Researcher: An isoleucine on a strand of the target, a DUF3313 family protein from Qipengyuania, sits among a cluster of side chains from our 92-residue minibinder.

The target sequence is: MGLAQERRLAGRASTIGLLLCIAALTGCGDRFPDYNYKMTVYAGEQQFSSVRHVKVTEGVSIVSRKVEGEAVVIDRNGRTYYALLSRADNADYDAFVAGMALRDHVPRDDVQRSEVQQAIDEWYEEHSTQDSFGDAAEFLQAMVKVEGAHDLPRTLPPRRNREPMQAWPMFVTFSNPSDPRTVREVSPEVIGIDRITIEITDEDVTTGIEERLPYGGKYSAAWREWRSAMPLENFRSRLARNDFVKRPRD

The starting binder is: GSLIFSMPPDMEEVERLLEIVEKFQKEGATPEEMEELKEKFREFLEKRLPQFEVDVVMDRVATLTDPQTLGFFAYIFRALLDGQHTLILLPP

Here is the predicted structure of the unmutated complex.
């Protein structure tokens, strides 16, 4: 992973600080910019969307991504479905899905830079226990500038002989909307999903899913007790409030 | 690279370890206390990550000063408490 460290503005407001900010804005920016993305799920003539905020936080030698937002609520054919923030095989899916959709649409100002990043990623994959799963700072800086809605393919082809990646979210429904224990996974075909798009956006983060969830989304304590009794292989043993909604204090 | 915690950790254990780290950040720690903390951190990782990833992380910790080590641990535990499962170890 190759990271370009730009000078950070330290919140200076003086005339000298302003000149430094202008120079920094032309050649410096946030190493890991935050962004909002809109996921839109299409089913027949209907479309359903949710906007999420993704922020990279940085510590000593380590970063992670924090997401704020909610599942896509799909009201269709008299039933409510949810395109979750996660996949069974990827608990942080919501933090990385924009990259899955946009990686081939990043503006190509310099083929050499793209080739260099590929070589760095390949080196890490071959010589490190660390995956290049996350976006490099340079990729993220370019990705947040991509315009328009782009298809999220259901599977992504492998890079460097890796297995194909499943890129669509997990979909669920509740047989009894008042009882979280009735949650079940549903295939996209049963819902009638045609395609999913991702778009970088300035729209506000989507809110309101708590009104749709069993117990207003406050079932997490009762849910946890029920989950602890489930076999570990049951997907319900892992399903939690964070798969439907993430708020600043969740 | 990525450290992927496939199951949510025991949040009580994370909270206890973070309290120790924050105490050491505020009050300082002896060399013996720092080595004990690193050993507890290794044990924490071994329950949750493949051994080769644990070794990579602990090799990185060995290159850090004590304040950097405490900052590294605190960040990880805070991220886990916030429900983040994927943490990316930056190159040296």
């Amino acid at each position: 992973m190759g990271l370009a460290q730009e000078r950070r503005l330290a919140g200076r407001a003086s005339t000298i600080g302003l000149l430094l900010c202008i120079a920094a804005l032309t050649g410096c920016g946030d190493r890991f910019p935050d962004y909002n993305y809109k996921m839109t799920v299409y089913a027949g003539e209907q479309q359903f969307s949710s906007v999420r905020h993704v922020k990279v936080t940085e510590g000593v030698s380590i970063v992670s991504r924090k997401v704020e937002g909610e599942a896509v609520v799909i009201d269709r054919n008299g039933r409510t479905y949810y395109a979750l923030l996660s996949r069974a095989d990827n608990a942080d899916y919501d933090a990385f899905v924009a990259g899955m959709a946009l990686r081939d649409h990043v503006p190509r100002d310099d083929v050499q830079r793209s080739e260099v990043q590929q070589a760095i990623d390949e080196w890490y994959e071959e010589h490190s226990t660390q995956d290049s799963f996350g976006d490099a700072a340079e990729f993220l800086q370019a990705m947040v500038k991509v315009e328009g809605a782009h298809d999220l393919p259901r599977t992504l082809p492998p890079r460097r002989n890796r297995e194909p990646m499943q890129a669509w979210p997990m979909f669920v429904t509740f047989s009894n909307p008042s009882d979280p224990r009735t949650v079940r996974e549903v295939s996209p075909e049963v819902i009638g999903i045609d395609r999913i798009t991702i778009e970088i956006t300035d729209e506000d983060v989507t809110t309101g899913i708590e009104e749709r969830l069993p117990y207003g989304g406050k079932y997490s304590a009762a849910w946890r007790e029920w989950r602890s009794a489930m076999p570990l292989e049951n997907f319900r043993s892992r399903l939690a409030r964070n798969d439907f909604v993430k708020r600043p204090r969740d | 690279g990525s450290l992927i915690f496939s199951m949510p950790p025991d949040m009580e254990e994370v909270e206890r370890l973070l309290e120790i780290v924050e105490k050491f950040q505020k009050e300082g720690a002896t060399p013996e206390e720092m080595e004990e903390l690193k050993e507890k951190f290794r044990e924490f990782l071994e329950k949750r990550l493949p051994q080769f990833e644990v070794d990579v992380v602990m090799d990185r910790v060995a290159t850090l000063t004590d304040p950097q080590t405490l900052g590294f641990f605190a960040y990880i535990f805070r991220a886990l408490l916030d429900g983040q499962h994927t943490l990316i170890l930056l190159p040296p």

How do the two fit together?

Modeller: Every structure and binding effect here comes from computation, and none is an experimental observation. That isoleucine is the target's Ile62, enclosed by Phe72, Tyr75 and Ile76 from the binder's fourth helix and Leu87 from its second strand. The backbones also pair, with binder Ile88 and Leu90 hydrogen bonding to target Val63 and Ser61. This design is our first baseline, and an edit is carried forward only if it improves the prediction.

Researcher: What happens on changing leucine 89 to tyrosine?

Modeller: The design is predicted to bind far more weakly. Leu89, on the binder's second strand, rests against target Ser61, whereas the tyrosine version has no reliable placement on the target. The site may need leucine's particular size and shape, though no new contacts are available to confirm that.

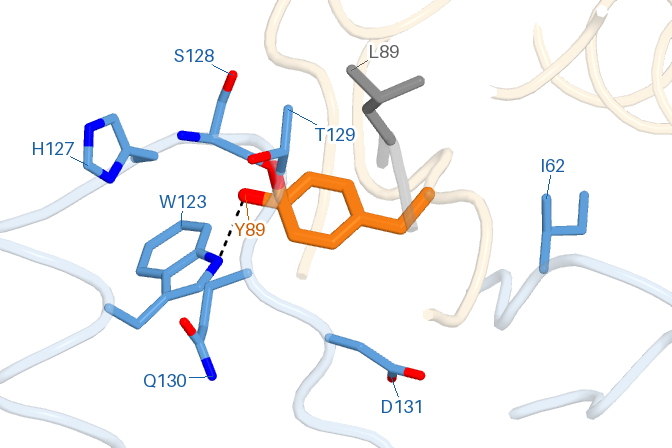
Leucine 89 to tyrosine, with the old side chain in gray, the new one in orange, and target residues including Ile62, Trp123 and His127 in blue. Throughout, dashed lines are the polar contacts of just the one model drawn; a bond that most other predictions lack is treated as absent in the text.

Researcher: And threonine 86 to arginine, on the same strand?

Modeller: Much weaker binding is predicted. Thr86 hydrogen bonds to target Asp92 through both backbone and side chain, and lies against target Phe96. Arginine might seem a natural partner for aspartate, but it yields no dependable complex. I infer that a short hydroxyl side chain suits this spot better than a long, charged one.

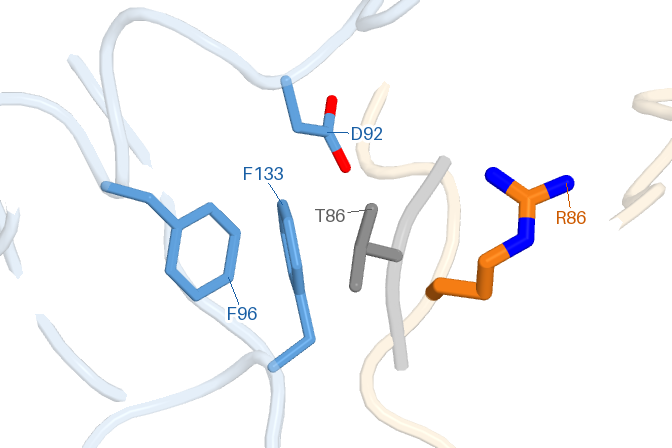
Threonine 86 to arginine, with target Asp92, Phe96 and Phe133.

Researcher: What about glycine 83 to histidine?

Modeller: This design is expected to bind far more weakly too. Gly83, in the loop after the binder's fourth helix, only grazes target Asp92, and the histidine design cannot be placed with confidence. The contacts don't explain the loss; perhaps the turn needs glycine's backbone freedom.

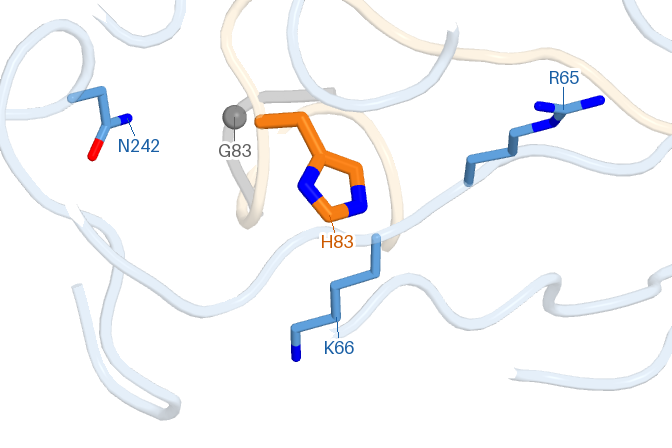
Glycine 83 to histidine, with target Arg65, Lys66 and Asn242.

Researcher: Next door, how does glutamine 84 to proline fare?

Modeller: Predicted binding is much weaker. Gln84 hydrogen bonds to target Ser64 and the backbone of target Arg65, while proline leaves the bound arrangement uncertain. Its ring cannot supply those bonds and also restricts the loop's shape, either of which could matter.

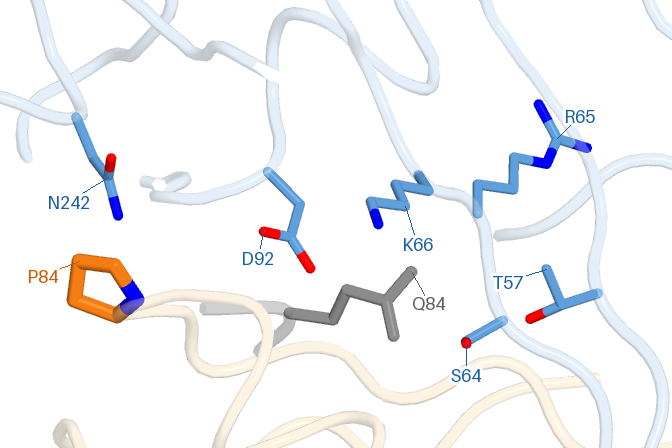
Glutamine 84 to proline, near target Ser64, Arg65 and Lys66.

Researcher: What does tyrosine 75 to histidine do in the fourth helix?

Modeller: It is predicted to bind more tightly, and becomes the baseline. Tyr75 hydrogen bonds to target Thr57 and Ser64. His75 keeps a bond to Ser64 and still lies against target Thr57, Glu58, Gly59 and Ile62. Elsewhere, binder Gln68 reaches target Val60 and binder Leu90 reaches target Glu58 and Ile62, although binder Gln84 loses its Ser64 bond. The smaller ring may let the surfaces settle together, outweighing the lost hydrogen bonds.

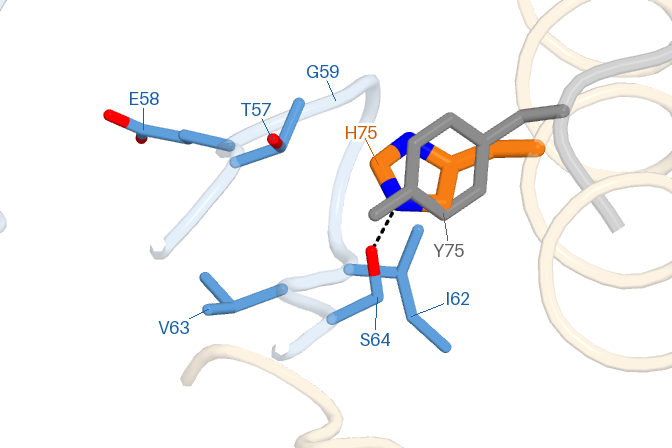
Tyrosine 75 to histidine, with target Thr57, Glu58, Gly59, Ile62 and Ser64.

Researcher: And phenylalanine 72 to leucine, a turn away?

Modeller: Predicted binding is about the same, so Phe72 stays. Leucine keeps the contacts with target Val60 and Ile62 but gives up Ser61. Other contacts come and go, with binder Val56 meeting target His127 and binder Leu90 leaving target Phe32. Covering this hydrophobic patch apparently doesn't require an aromatic ring.

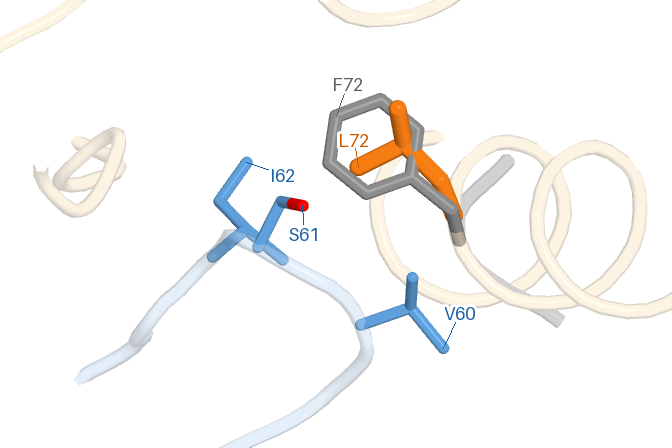
Phenylalanine 72 to leucine, beside target Val60, Ser61 and Ile62.

Researcher: Back on the second strand, what about leucine 87 to valine?

Modeller: That design is computed to bind more weakly. Leu87 touches both Ile62 and Ser64 of the target, but valine reaches only Ile62. Although valine generally suits strands, its shorter side chain probably fills this space less well.

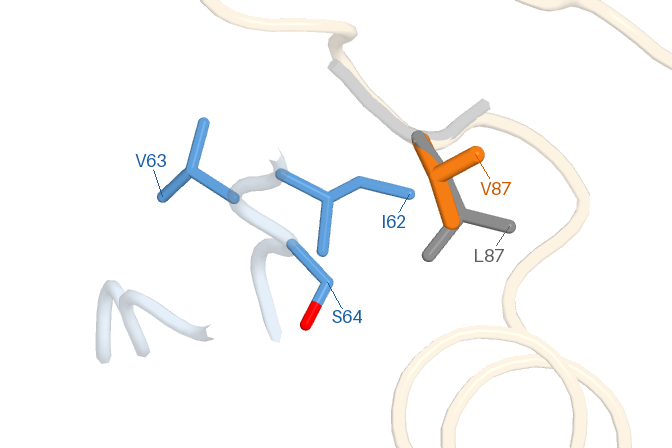
Leucine 87 to valine, with target Ile62, Val63 and Ser64.

Researcher: How about glutamine 68 to glutamate?

Modeller: The prediction is essentially unchanged, and the baseline keeps glutamine. Either residue leans on target Val60 from the fourth helix. They are similar in shape, and the added charge seems to matter little there.

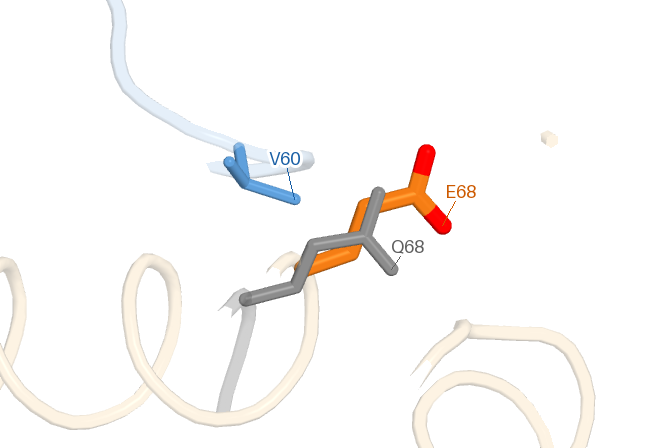
Glutamine 68 to glutamate, beside target Val60.

Researcher: What comes of isoleucine 4 to valine, in the first strand?

Modeller: It is expected to bind about as tightly as the baseline, so the edit is dropped. Both side chains touch target Gln130, suggesting that isoleucine's extra carbon contributes little.

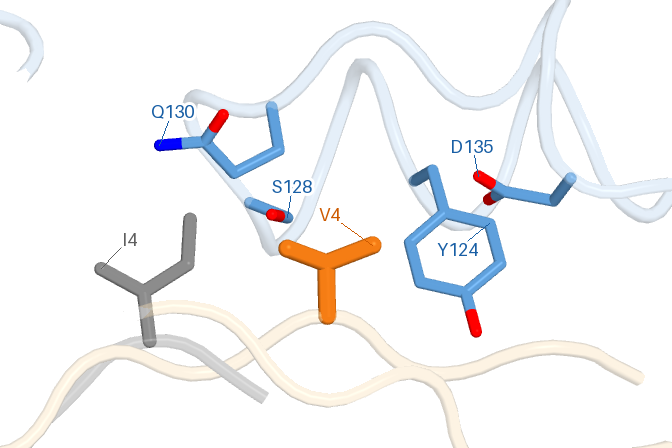
Isoleucine 4 to valine, with target Tyr124, Ser128, Gln130 and Asp135.

Researcher: And glutamine 84 to aspartate?

Modeller: The design is predicted to bind far more weakly. In the baseline, Gln84 still hydrogen bonds to the backbone of target Arg65; with aspartate, no trustworthy complex emerges. Aspartate is shorter and, like proline, lacks glutamine's hydrogen bond donor. Both results point toward a need for the amide's reach and bonding.

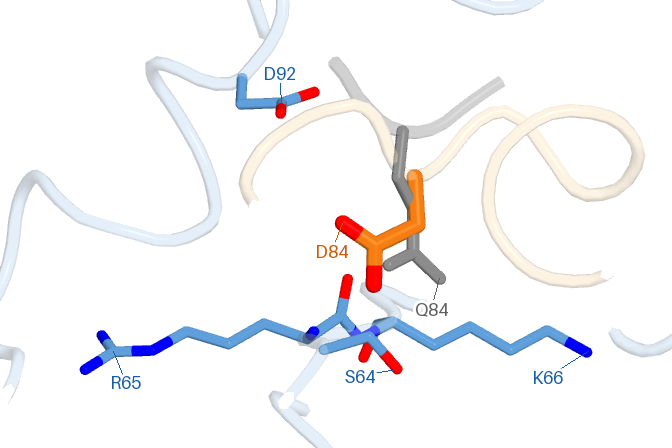
Glutamine 84 to aspartate, with target Ser64, Arg65, Lys66 and Asp92.

Researcher: What about isoleucine 88 to glutamate, in the second strand?

Modeller: Tighter binding is predicted, and Glu88 joins His75 in the baseline. Isoleucine lies against target Phe96 and Asp135. Glutamate trades those contacts for a salt bridge with target Arg65 while preserving the backbone bond to target Val63, and binder Phe5 also meets target Ile62. The charge pair is the likely source of the gain.

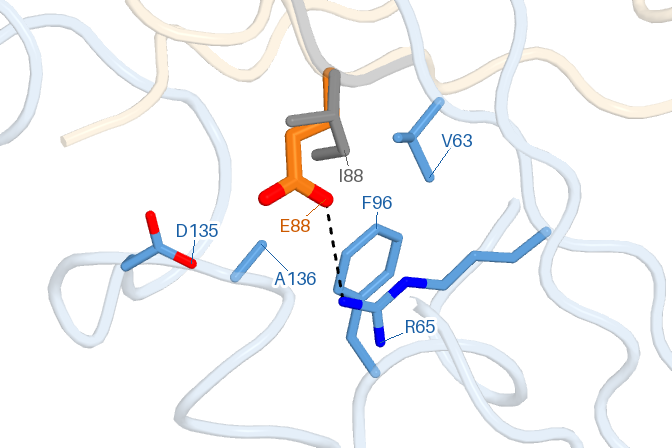
Isoleucine 88 to glutamate, with target Val63, Arg65, Phe96 and Asp135.

Researcher: At the amino terminus, what does glycine 1 to methionine do?

Modeller: This design is modelled as binding more tightly, so Met1 is carried forward. Glycine offers a backbone hydrogen bond to target Asp121, whereas methionine nestles against the target's helical Trp123 and His127. The binder shifts, bringing its Val56 to His127 and its Pro91 to target Trp123 and Tyr124, while its Phe5 leaves Ile62 and its Phe52 leaves Trp123. A flexible, sulfur-containing side chain suits aromatic rings, though the repositioning may also contribute.

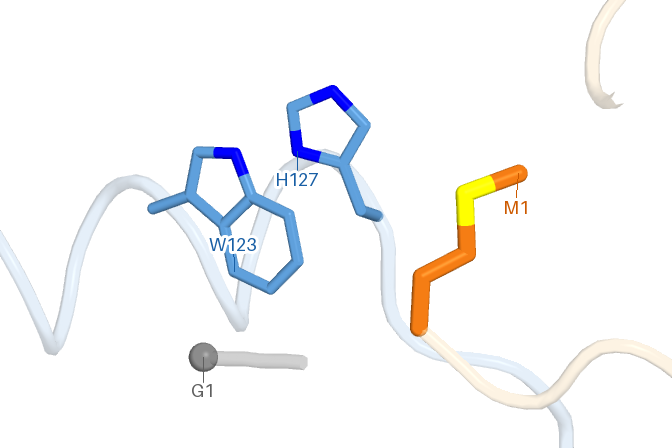
Glycine 1 to methionine, beside target Trp123 and His127.

Researcher: How does arginine 60 to phenylalanine fare, in the third helix?

Modeller: It is predicted to bind much more weakly. Arg60 only brushes target Ser61 and Trp123. Phenylalanine settles on Ser61, but the binder moves, and despite some new contacts, its Met1, Val56 and Leu64 lose target Trp123, His127 and Val60 respectively. The local gain seems to cost the wider fit.

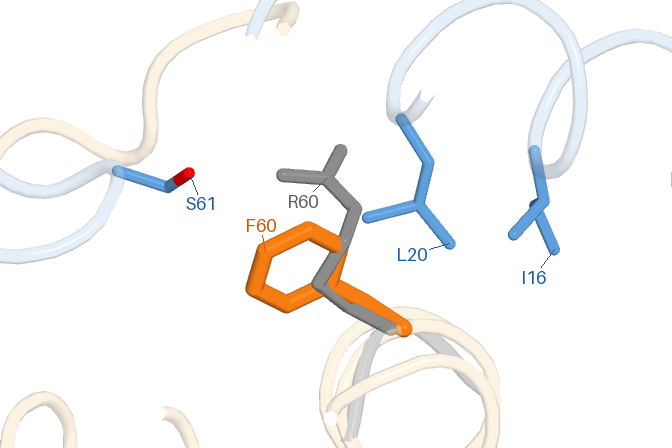
Arginine 60 to phenylalanine, with target Ile16, Leu20 and Ser61.

Researcher: And glutamate 88 to leucine?

Modeller: Computed binding is weaker, so glutamate stays. Leucine retains the backbone bond and touches target Val63 and Asp135, but the salt bridge to target Arg65 disappears, along with some packing elsewhere. With both isoleucine and leucine trailing glutamate, charge pairing looks more valuable here than hydrophobic contact.

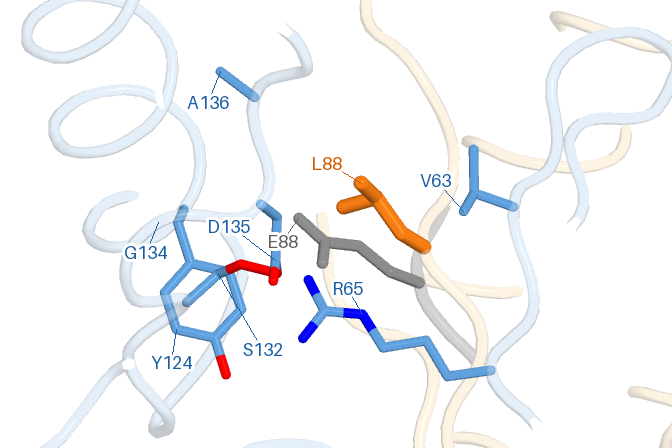
Glutamate 88 to leucine, with target Val63, Arg65 and Asp135.

Researcher: What happens with leucine 89 to alanine?

Modeller: The design is expected to bind far more weakly. In the current baseline Leu89 rests on target Trp123. Alanine makes no consistent contact, and the binder adopts a different position altogether. Leucine's bulk may help hold the strand in place.

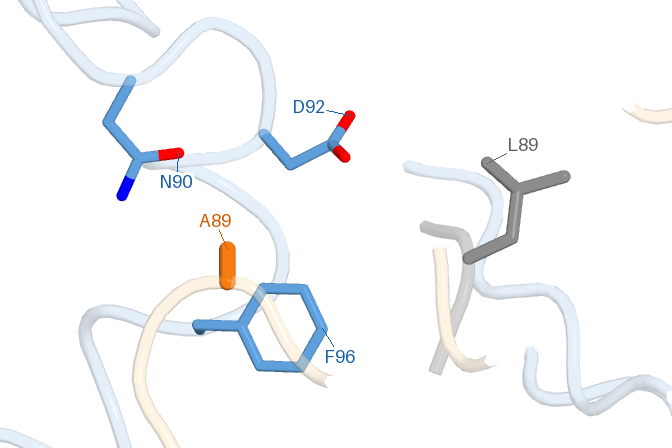
Leucine 89 to alanine, with target Asn90, Asp92 and Phe96.

Researcher: What about leucine 87 to arginine?

Modeller: Far weaker binding is predicted. Leucine fits against target Ile62 and Ser64, while the arginine design finds no convincing position. A long, charged side chain is probably hard to accommodate beside Ile62. Taken with valine, this suggests that both size and hydrophobicity count.

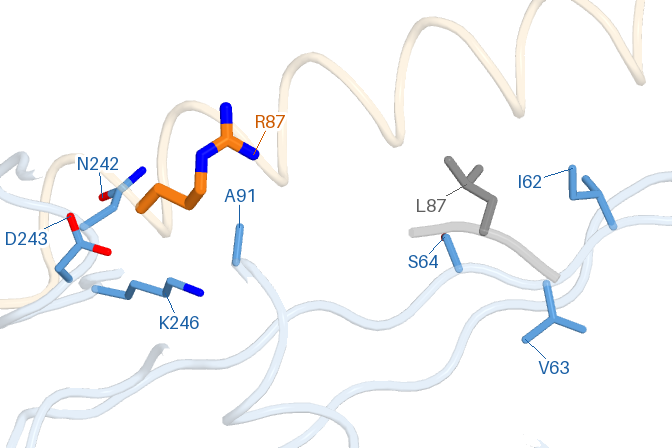
Leucine 87 to arginine, near target Ile62, Val63 and Ser64.

Researcher: And leucine 89 to lysine?

Modeller: That design is also predicted to bind much more weakly. Leucine's contact with target Trp123 gives way to a complex too uncertain to interpret. Since tyrosine, alanine and lysine all fare poorly, the position appears to need a medium-sized, nonpolar side chain.

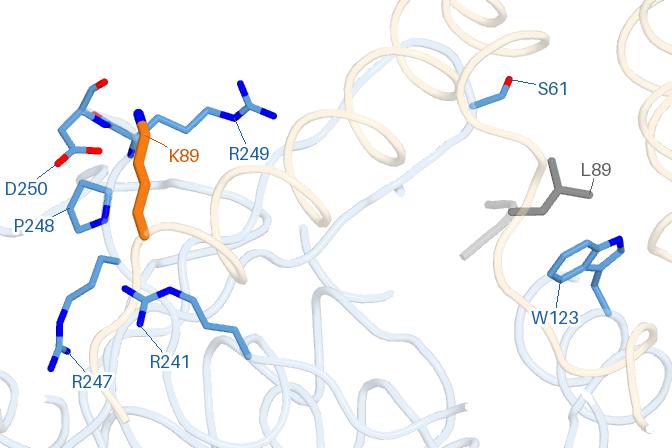
Leucine 89 to lysine, with target Ser61, Trp123 and Arg249.

Researcher: Which design comes out best overall?

Modeller: The one combining tyrosine 75 to histidine, isoleucine 88 to glutamate and glycine 1 to methionine. It is predicted to bind far more tightly than the starting binder, and its interface is modelled with confidence.

Its sequence is: MSLIFSMPPDMEEVERLLEIVEKFQKEGATPEEMEELKEKFREFLEKRLPQFEVDVVMDRVATLTDPQTLGFFAHIFRALLDGQHTLELLPP

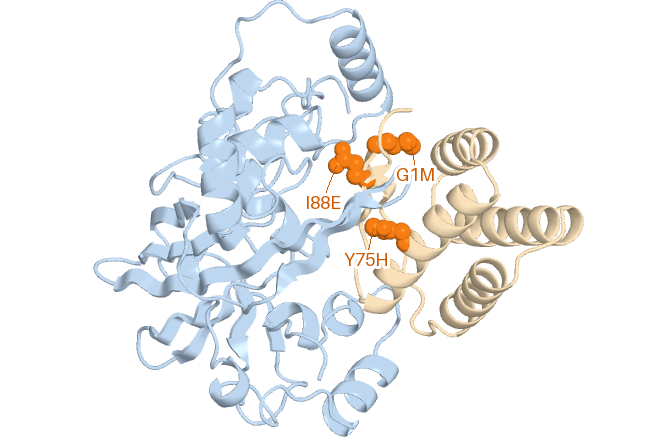
The whole final complex, with the target in pale blue, the binder in pale orange and the side chains that differ from the start as orange spheres.

Researcher: So what does this target want from a binder?

Modeller: The predictions favor backbone pairing with target Ser61 and Val63, plus hydrophobic cover for target Ile62 from binder positions 72, 76 and 87. Phenylalanine or leucine serves at 72, while 87 prefers leucine. The target's aromatic patch around Trp123 and His127 suits nonpolar partners such as binder Met1, Leu89 and Pro91.

Around that core, they favor well-placed polar groups: binder His75 with target Ser64, binder Thr86 with target Asp92, and binder Gln84 and Glu88 with the backbone and side chain of target Arg65 respectively. Binder Asp82 also pairs with target Lys66 and Arg249, though no edit tests its value.

On the binder, they argue against positive charges at 86, 87 and 89, shrinking either strand leucine, aromatic rings at 60 or 89, and disturbing Gly83 or Gln84 in the loop that leads into the second strand.